# A helical minibinder against acylphosphatase

The target is an acylphosphatase from Negativicutes, and the starting design is a 63-residue minibinder.

Target sequence: MADLVRYFGTATGRVQGVGFRMFVQQNALELGITGWVKNMDDGTVTMEVQGTQEAIDRLEEVIRQGNYFIKVQSFGLEVRDVIAMERRFDIRY

Starting design: DLEELRRMFEEMMRRYEGNREDLLDAFGAFADVVEREGNRRGREREYYRFFDELQEELKRRLR

All structures and effects described here are predictions, and none rests on a binding measurement.

The binder meets the target with helices 2 and 3. On helix 2, Asp32 and Glu35 form salt bridges with target Arg21, and Arg36 lies against target Tyr93. On helix 3, Tyr48 and Phe51 flank target Met22, while Gln55, Leu58 and Lys59 gather around target Phe69, a loop residue.

Each step mutates the binder and compares the result with the baseline, the best design so far.

## 1. p.Glu44Ala

Glu44, on helix 3, rests against target Gln25. Shortening it is predicted to be neutral, so the baseline stands. Alanine only grazes target Gln25 and Gln26, but binder Asn39 gains a hydrogen bond to Gln25, which may compensate.

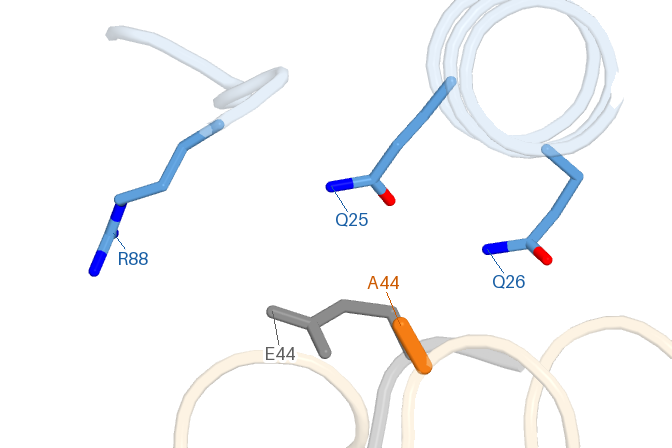
The p.Glu44Ala site with target Gln25 and Gln26, showing the old side chain in gray, the new in orange and target residues in blue. Only one of the repeated predictions is pictured each time, with dashes for its possible hydrogen bonds; some don't hold up in repeat predictions, and the text doesn't count them.

## 2. p.Leu58Phe

Leu58, on helix 3, packs against target Phe69. The mutant is predicted to bind worse and is dropped. Phenylalanine touches the same residue, so its larger, stiffer side chain may simply fit less well.

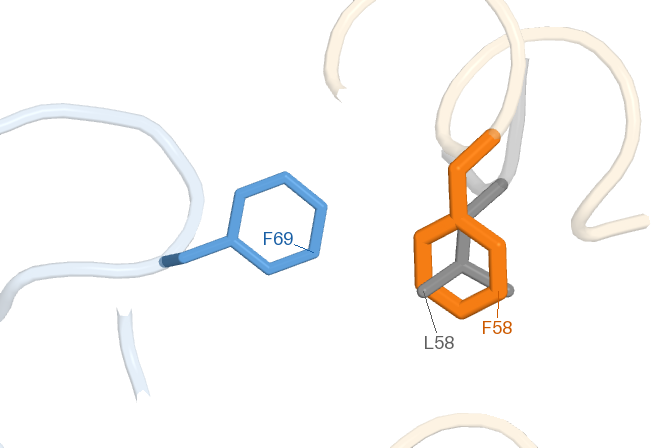
The p.Leu58Phe site with target Phe69.

## 3. p.Glu10Asp and p.Glu44Ala

Glu10, on helix 1, has no steady target contact, while Glu44 touches target Gln25. The pair is predicted to be beneficial and enters the baseline. Ala44 again barely reaches the target, and binder Asn39 again hydrogen-bonds to Gln25. Since p.Glu44Ala alone is neutral, the gain seems to need Asp10, though it makes no steady contact that would explain this.

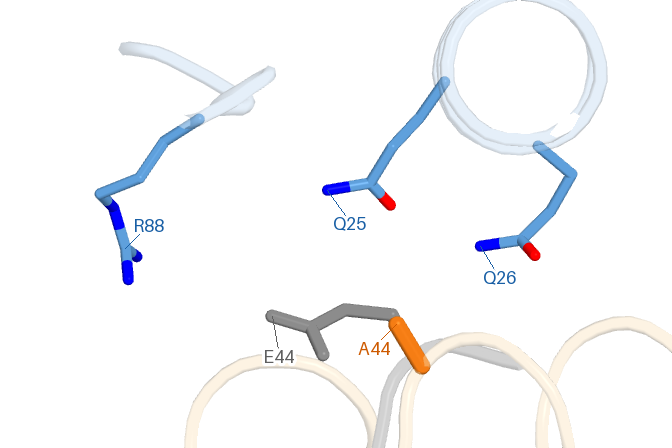
The p.Glu44Ala site with target Gln25, Gln26 and Arg88.

## 4. p.Asp32Gln and p.Lys59Ile

Asp32 pairs with target Arg21, and Lys59 lies on target Tyr68 and Phe69. A large predicted loss rules this variant out. Ile59 keeps both aromatic neighbors, whereas uncharged Gln32 hardly touches Arg21. The missing salt bridge is a plausible cause, but the two mutations cannot be separated.

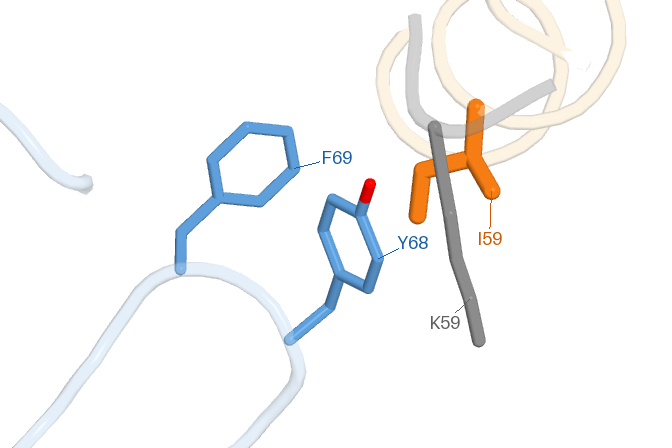
The p.Lys59Ile site with target Tyr68 and Phe69.

## 5. p.Val34Arg and p.Glu35Trp

Val34, on helix 2, touches target Met22. Glu35 packs against target Arg21, Met22, Ile91 and Tyr93, with a salt bridge to Arg21 and a hydrogen bond to Tyr93. The mutations are predicted to weaken binding greatly and are discarded. No reliable pose emerges, perhaps because they add bulk and positive charge while removing Arg21's acidic partner.

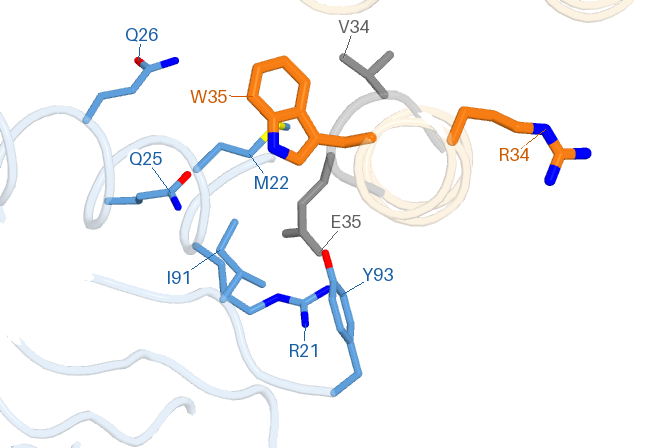
The p.Val34Arg and p.Glu35Trp sites with target Arg21, Met22, Ile91 and Tyr93.

## 6. p.Gly28Tyr

Gly28, on helix 2, just brushes target Gly17. Tyrosine here is predicted to be strongly deleterious, so glycine stays. The new side chain hydrogen-bonds to target Arg14 and packs against Gly17 and Val18. These added contacts do not explain the loss, though the ring may hinder the helix's close approach to this loop.

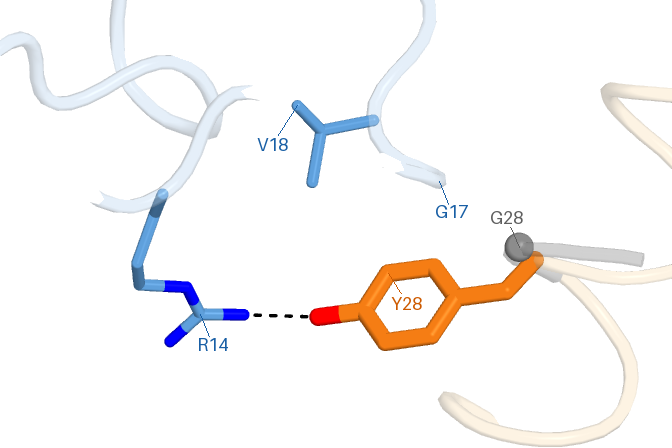
The p.Gly28Tyr site with target Arg14, Gly17 and Val18.

## 7. p.Asp32Phe and p.Ala44Ile

Asp32 forms its salt bridge with target Arg21, and Ala44 skims target Gln25 and Gln26. This variant is predicted to bind far worse and is set aside. Its placement on the target is uncertain. Phenylalanine cannot pair with arginine as aspartate does, although Ile44 may share the blame.

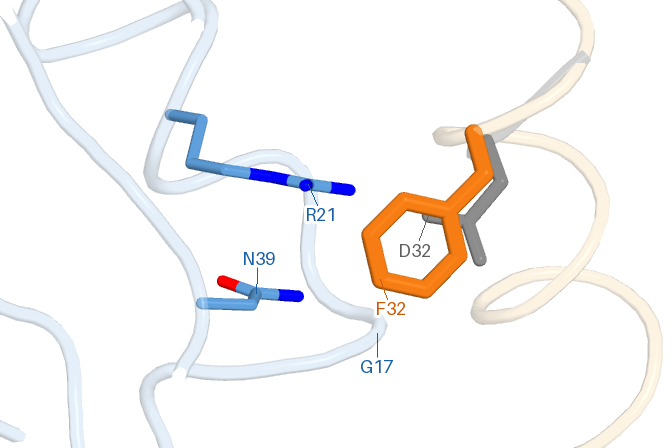
The p.Asp32Phe variant laid onto the baseline pose, with target Gly17, Arg21 and Asn39.

## 8. p.Asn39Leu and p.Gln55Met

Asn39, on helix 2, hydrogen-bonds to target Gln25. Gln55 hydrogen-bonds to the backbone of target Val18 and touches Phe69. Replacing both brings a large predicted loss, and neither mutation is kept.

Leu39 now packs against target Ile91 and Tyr93, and Met55 against target Asn67 and Phe69. Binder Arg20 gains a hydrogen bond to target Tyr68, and binder Leu24 and Phe27 reach Phe69. Meanwhile, binder Glu35 loses its packing with Tyr93 and Lys59 its packing with Phe69. The binder seems to shift, possibly because two polar anchors are gone.

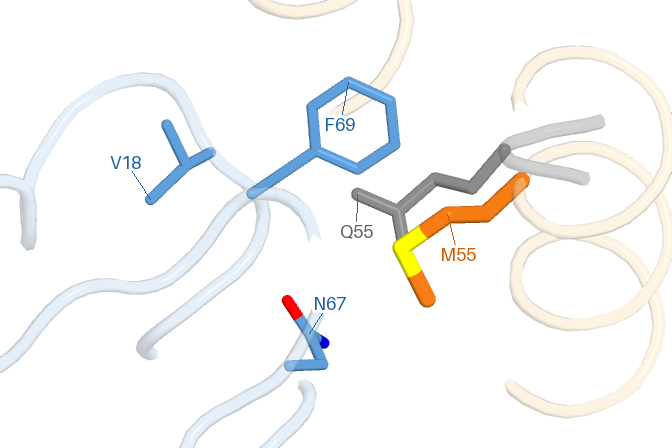
The p.Gln55Met site with target Val18, Asn67 and Phe69.

## 9. p.Glu35Leu and p.Leu62Trp

Glu35 links target Arg21 and Tyr93, while Leu62, on helix 3, lightly touches target Tyr68 and Phe69. The combination is predicted to be highly deleterious and is rejected. It has no dependable pose. Leucine cannot make glutamate's polar bonds, and the bulky tryptophan could also contribute.

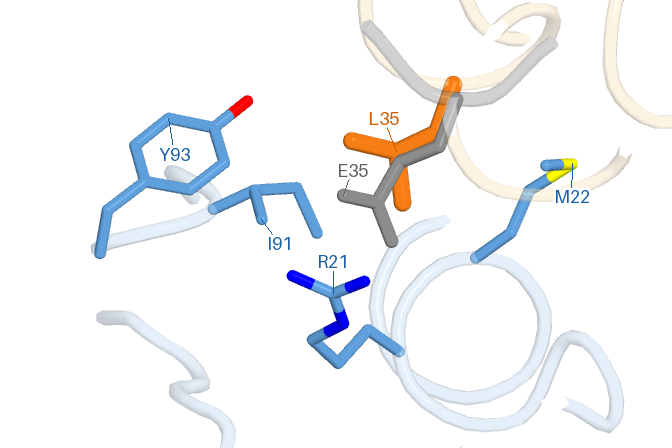
The p.Glu35Leu site with target Arg21, Met22, Ile91 and Tyr93.

## 10. p.Glu35Lys

This mutation reverses the charge of Glu35, a salt-bridge partner of target Arg21. It is predicted to weaken binding sharply, leaving the baseline unchanged. No convincing pose is found. With only one residue changed, the loss traces to position 35, where lysine removes an attraction and probably repels the arginine.

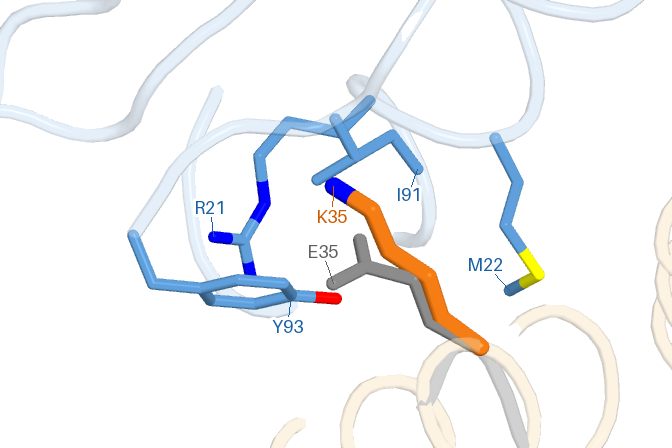
The p.Glu35Lys variant laid onto the baseline pose, with target Arg21, Met22, Ile91 and Tyr93.

## 11. p.Arg20Leu and p.Glu35Val

Arg20, on helix 2, grazes target Tyr68, and Glu35 bonds to target Arg21 and Tyr93. The result is a large predicted loss, so both original residues stay. The pose is again unresolved. Losing the carboxylate at position 35 is the likelier cause, but Leu20 is not tested separately.

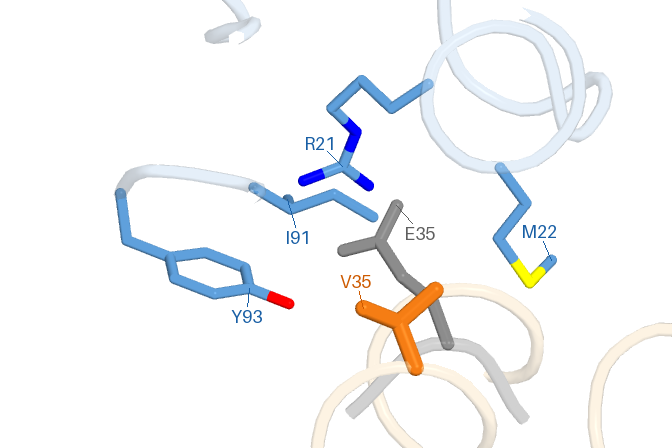
The p.Glu35Val site with target Arg21, Met22, Ile91 and Tyr93.

## 12. p.Phe9Tyr and p.Arg63Gln

Neither Phe9, on helix 1, nor the C-terminal Arg63 touches the target steadily. Together the mutations are predicted to strengthen binding, and both are carried forward. Tyr9 still has no steady contact, and Gln63 only brushes target Tyr68. These contacts do not account for the gain, and neither mutation can be credited alone.

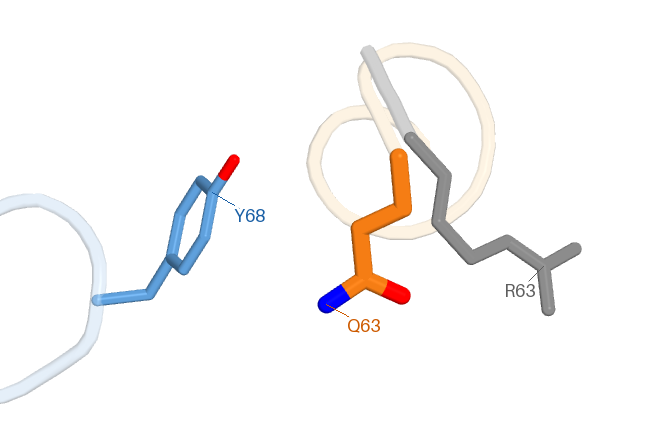
The p.Arg63Gln site with target Tyr68.

## 13. p.Asp32His

Asp32 sets a negative charge against target Arg21. With histidine, the design is predicted to bind worse, so aspartate is retained. His32 hydrogen-bonds to Arg21 and packs against target Tyr93, which apparently does not make up for the salt bridge.

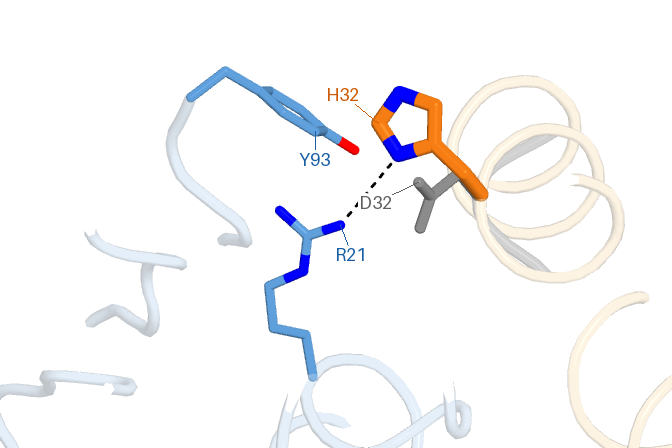
The p.Asp32His site with target Arg21 and Tyr93.

## 14. p.Leu58Phe

The mutation from step 2 returns on the current baseline, where Leu58 still meets target Phe69. It is again predicted to be deleterious and is not adopted. Phe58 keeps that contact, suggesting that shape matters more here than aromatic character.

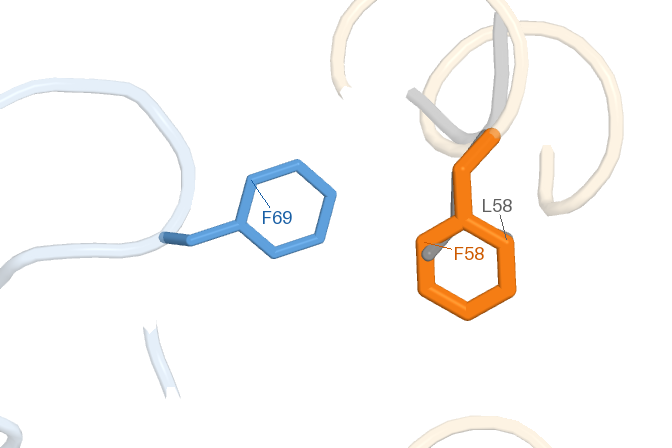
The p.Leu58Phe site beside target Phe69.

## 15. p.Phe51Tyr

Phe51 covers target Gly19 and Met22. Adding a hydroxyl is predicted to be neutral, and the baseline holds. Tyr51 keeps both contacts, while binder Gln55 loses its hydrogen bond to the backbone of target Val18. That bond therefore appears dispensable, at least in this setting.

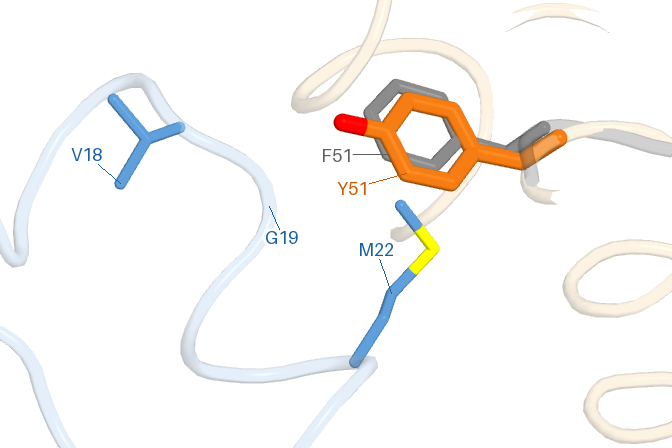
The p.Phe51Tyr site with target Val18, Gly19 and Met22.

## 16. p.Val34Ile

Val34 sits against target Met22. Isoleucine leaves predicted binding about the same and is not carried forward. Though larger, it barely reaches Met22, which suggests this contact contributes little.

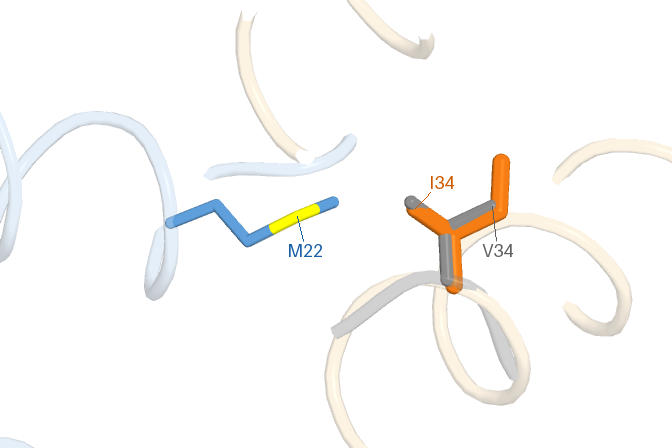
The p.Val34Ile site with target Met22.

## 17. p.Glu35Tyr

Glu35 nestles among target Arg21, Met22, Ile91 and Tyr93. Tyrosine is predicted to bind much worse, and glutamate stays. The variant has no trustworthy pose. Like every replacement tried here, tyrosine lacks a negative charge, and its hydroxyl seems to be no substitute.

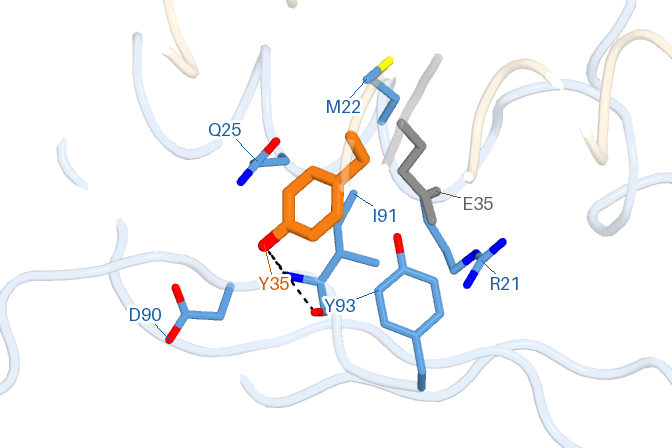
The p.Glu35Tyr site with target Arg21, Met22, Ile91 and Tyr93.

## 18. p.Asn39Gln

Binder Asn39 hydrogen-bonds to target Gln25. Lengthening it gives a predicted gain, and the mutation joins the baseline. Gln39 keeps the hydrogen bond and also packs against target Ile91. The extra methylene probably supplies reach without giving up the amide.

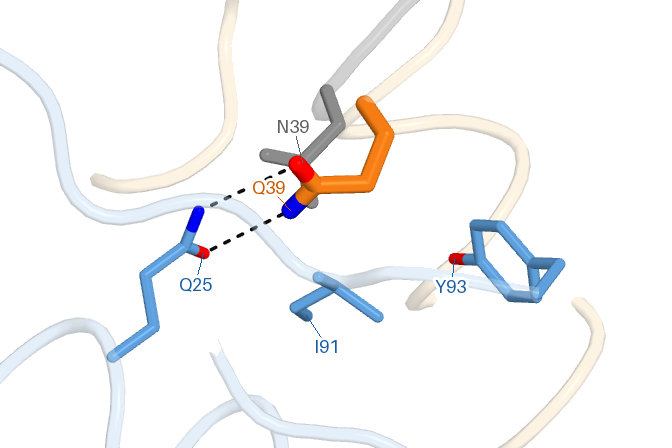
The p.Asn39Gln site with target Gln25, Ile91 and Tyr93.

## What the target wants from a binder

The best design carries p.Phe9Tyr, p.Glu10Asp, p.Asn39Gln, p.Glu44Ala and p.Arg63Gln. It is predicted to bind far better than the starting design, with a confidently modelled interface.

Final design: DLEELRRMYDEMMRRYEGNREDLLDAFGAFADVVEREGQRRGRAREYYRFFDELQEELKRRLQ

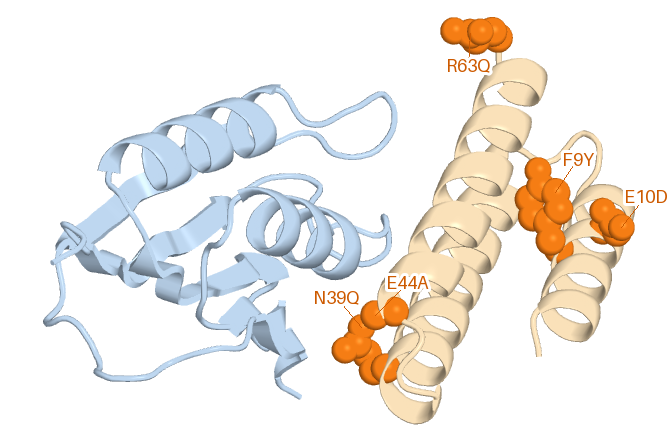
The final complex, with the target in pale blue, the binder in pale orange and the changed side chains as orange spheres.

Above all, the predictions favor two acidic residues facing target Arg21: Asp32, and Glu35, which also hydrogen-bonds to target Tyr93. Nearby, binder position 39 suits an amide long enough to reach both target Gln25 and Ile91.

Helix 3 supplies most of the packing. Binder Tyr48, never varied, covers target Met22, Phe23 and Gln26, and position 51 accepts phenylalanine or tyrosine over target Gly19 and Met22. Binder Gln55, Leu58, Lys59 and Leu62 surround target Phe69. Positions 34 and 44 tolerate isoleucine and alanine, respectively.

The predictions disfavor removing either acidic residue, placing tyrosine at position 28 or phenylalanine at 58, and making positions 39 and 55 hydrophobic together.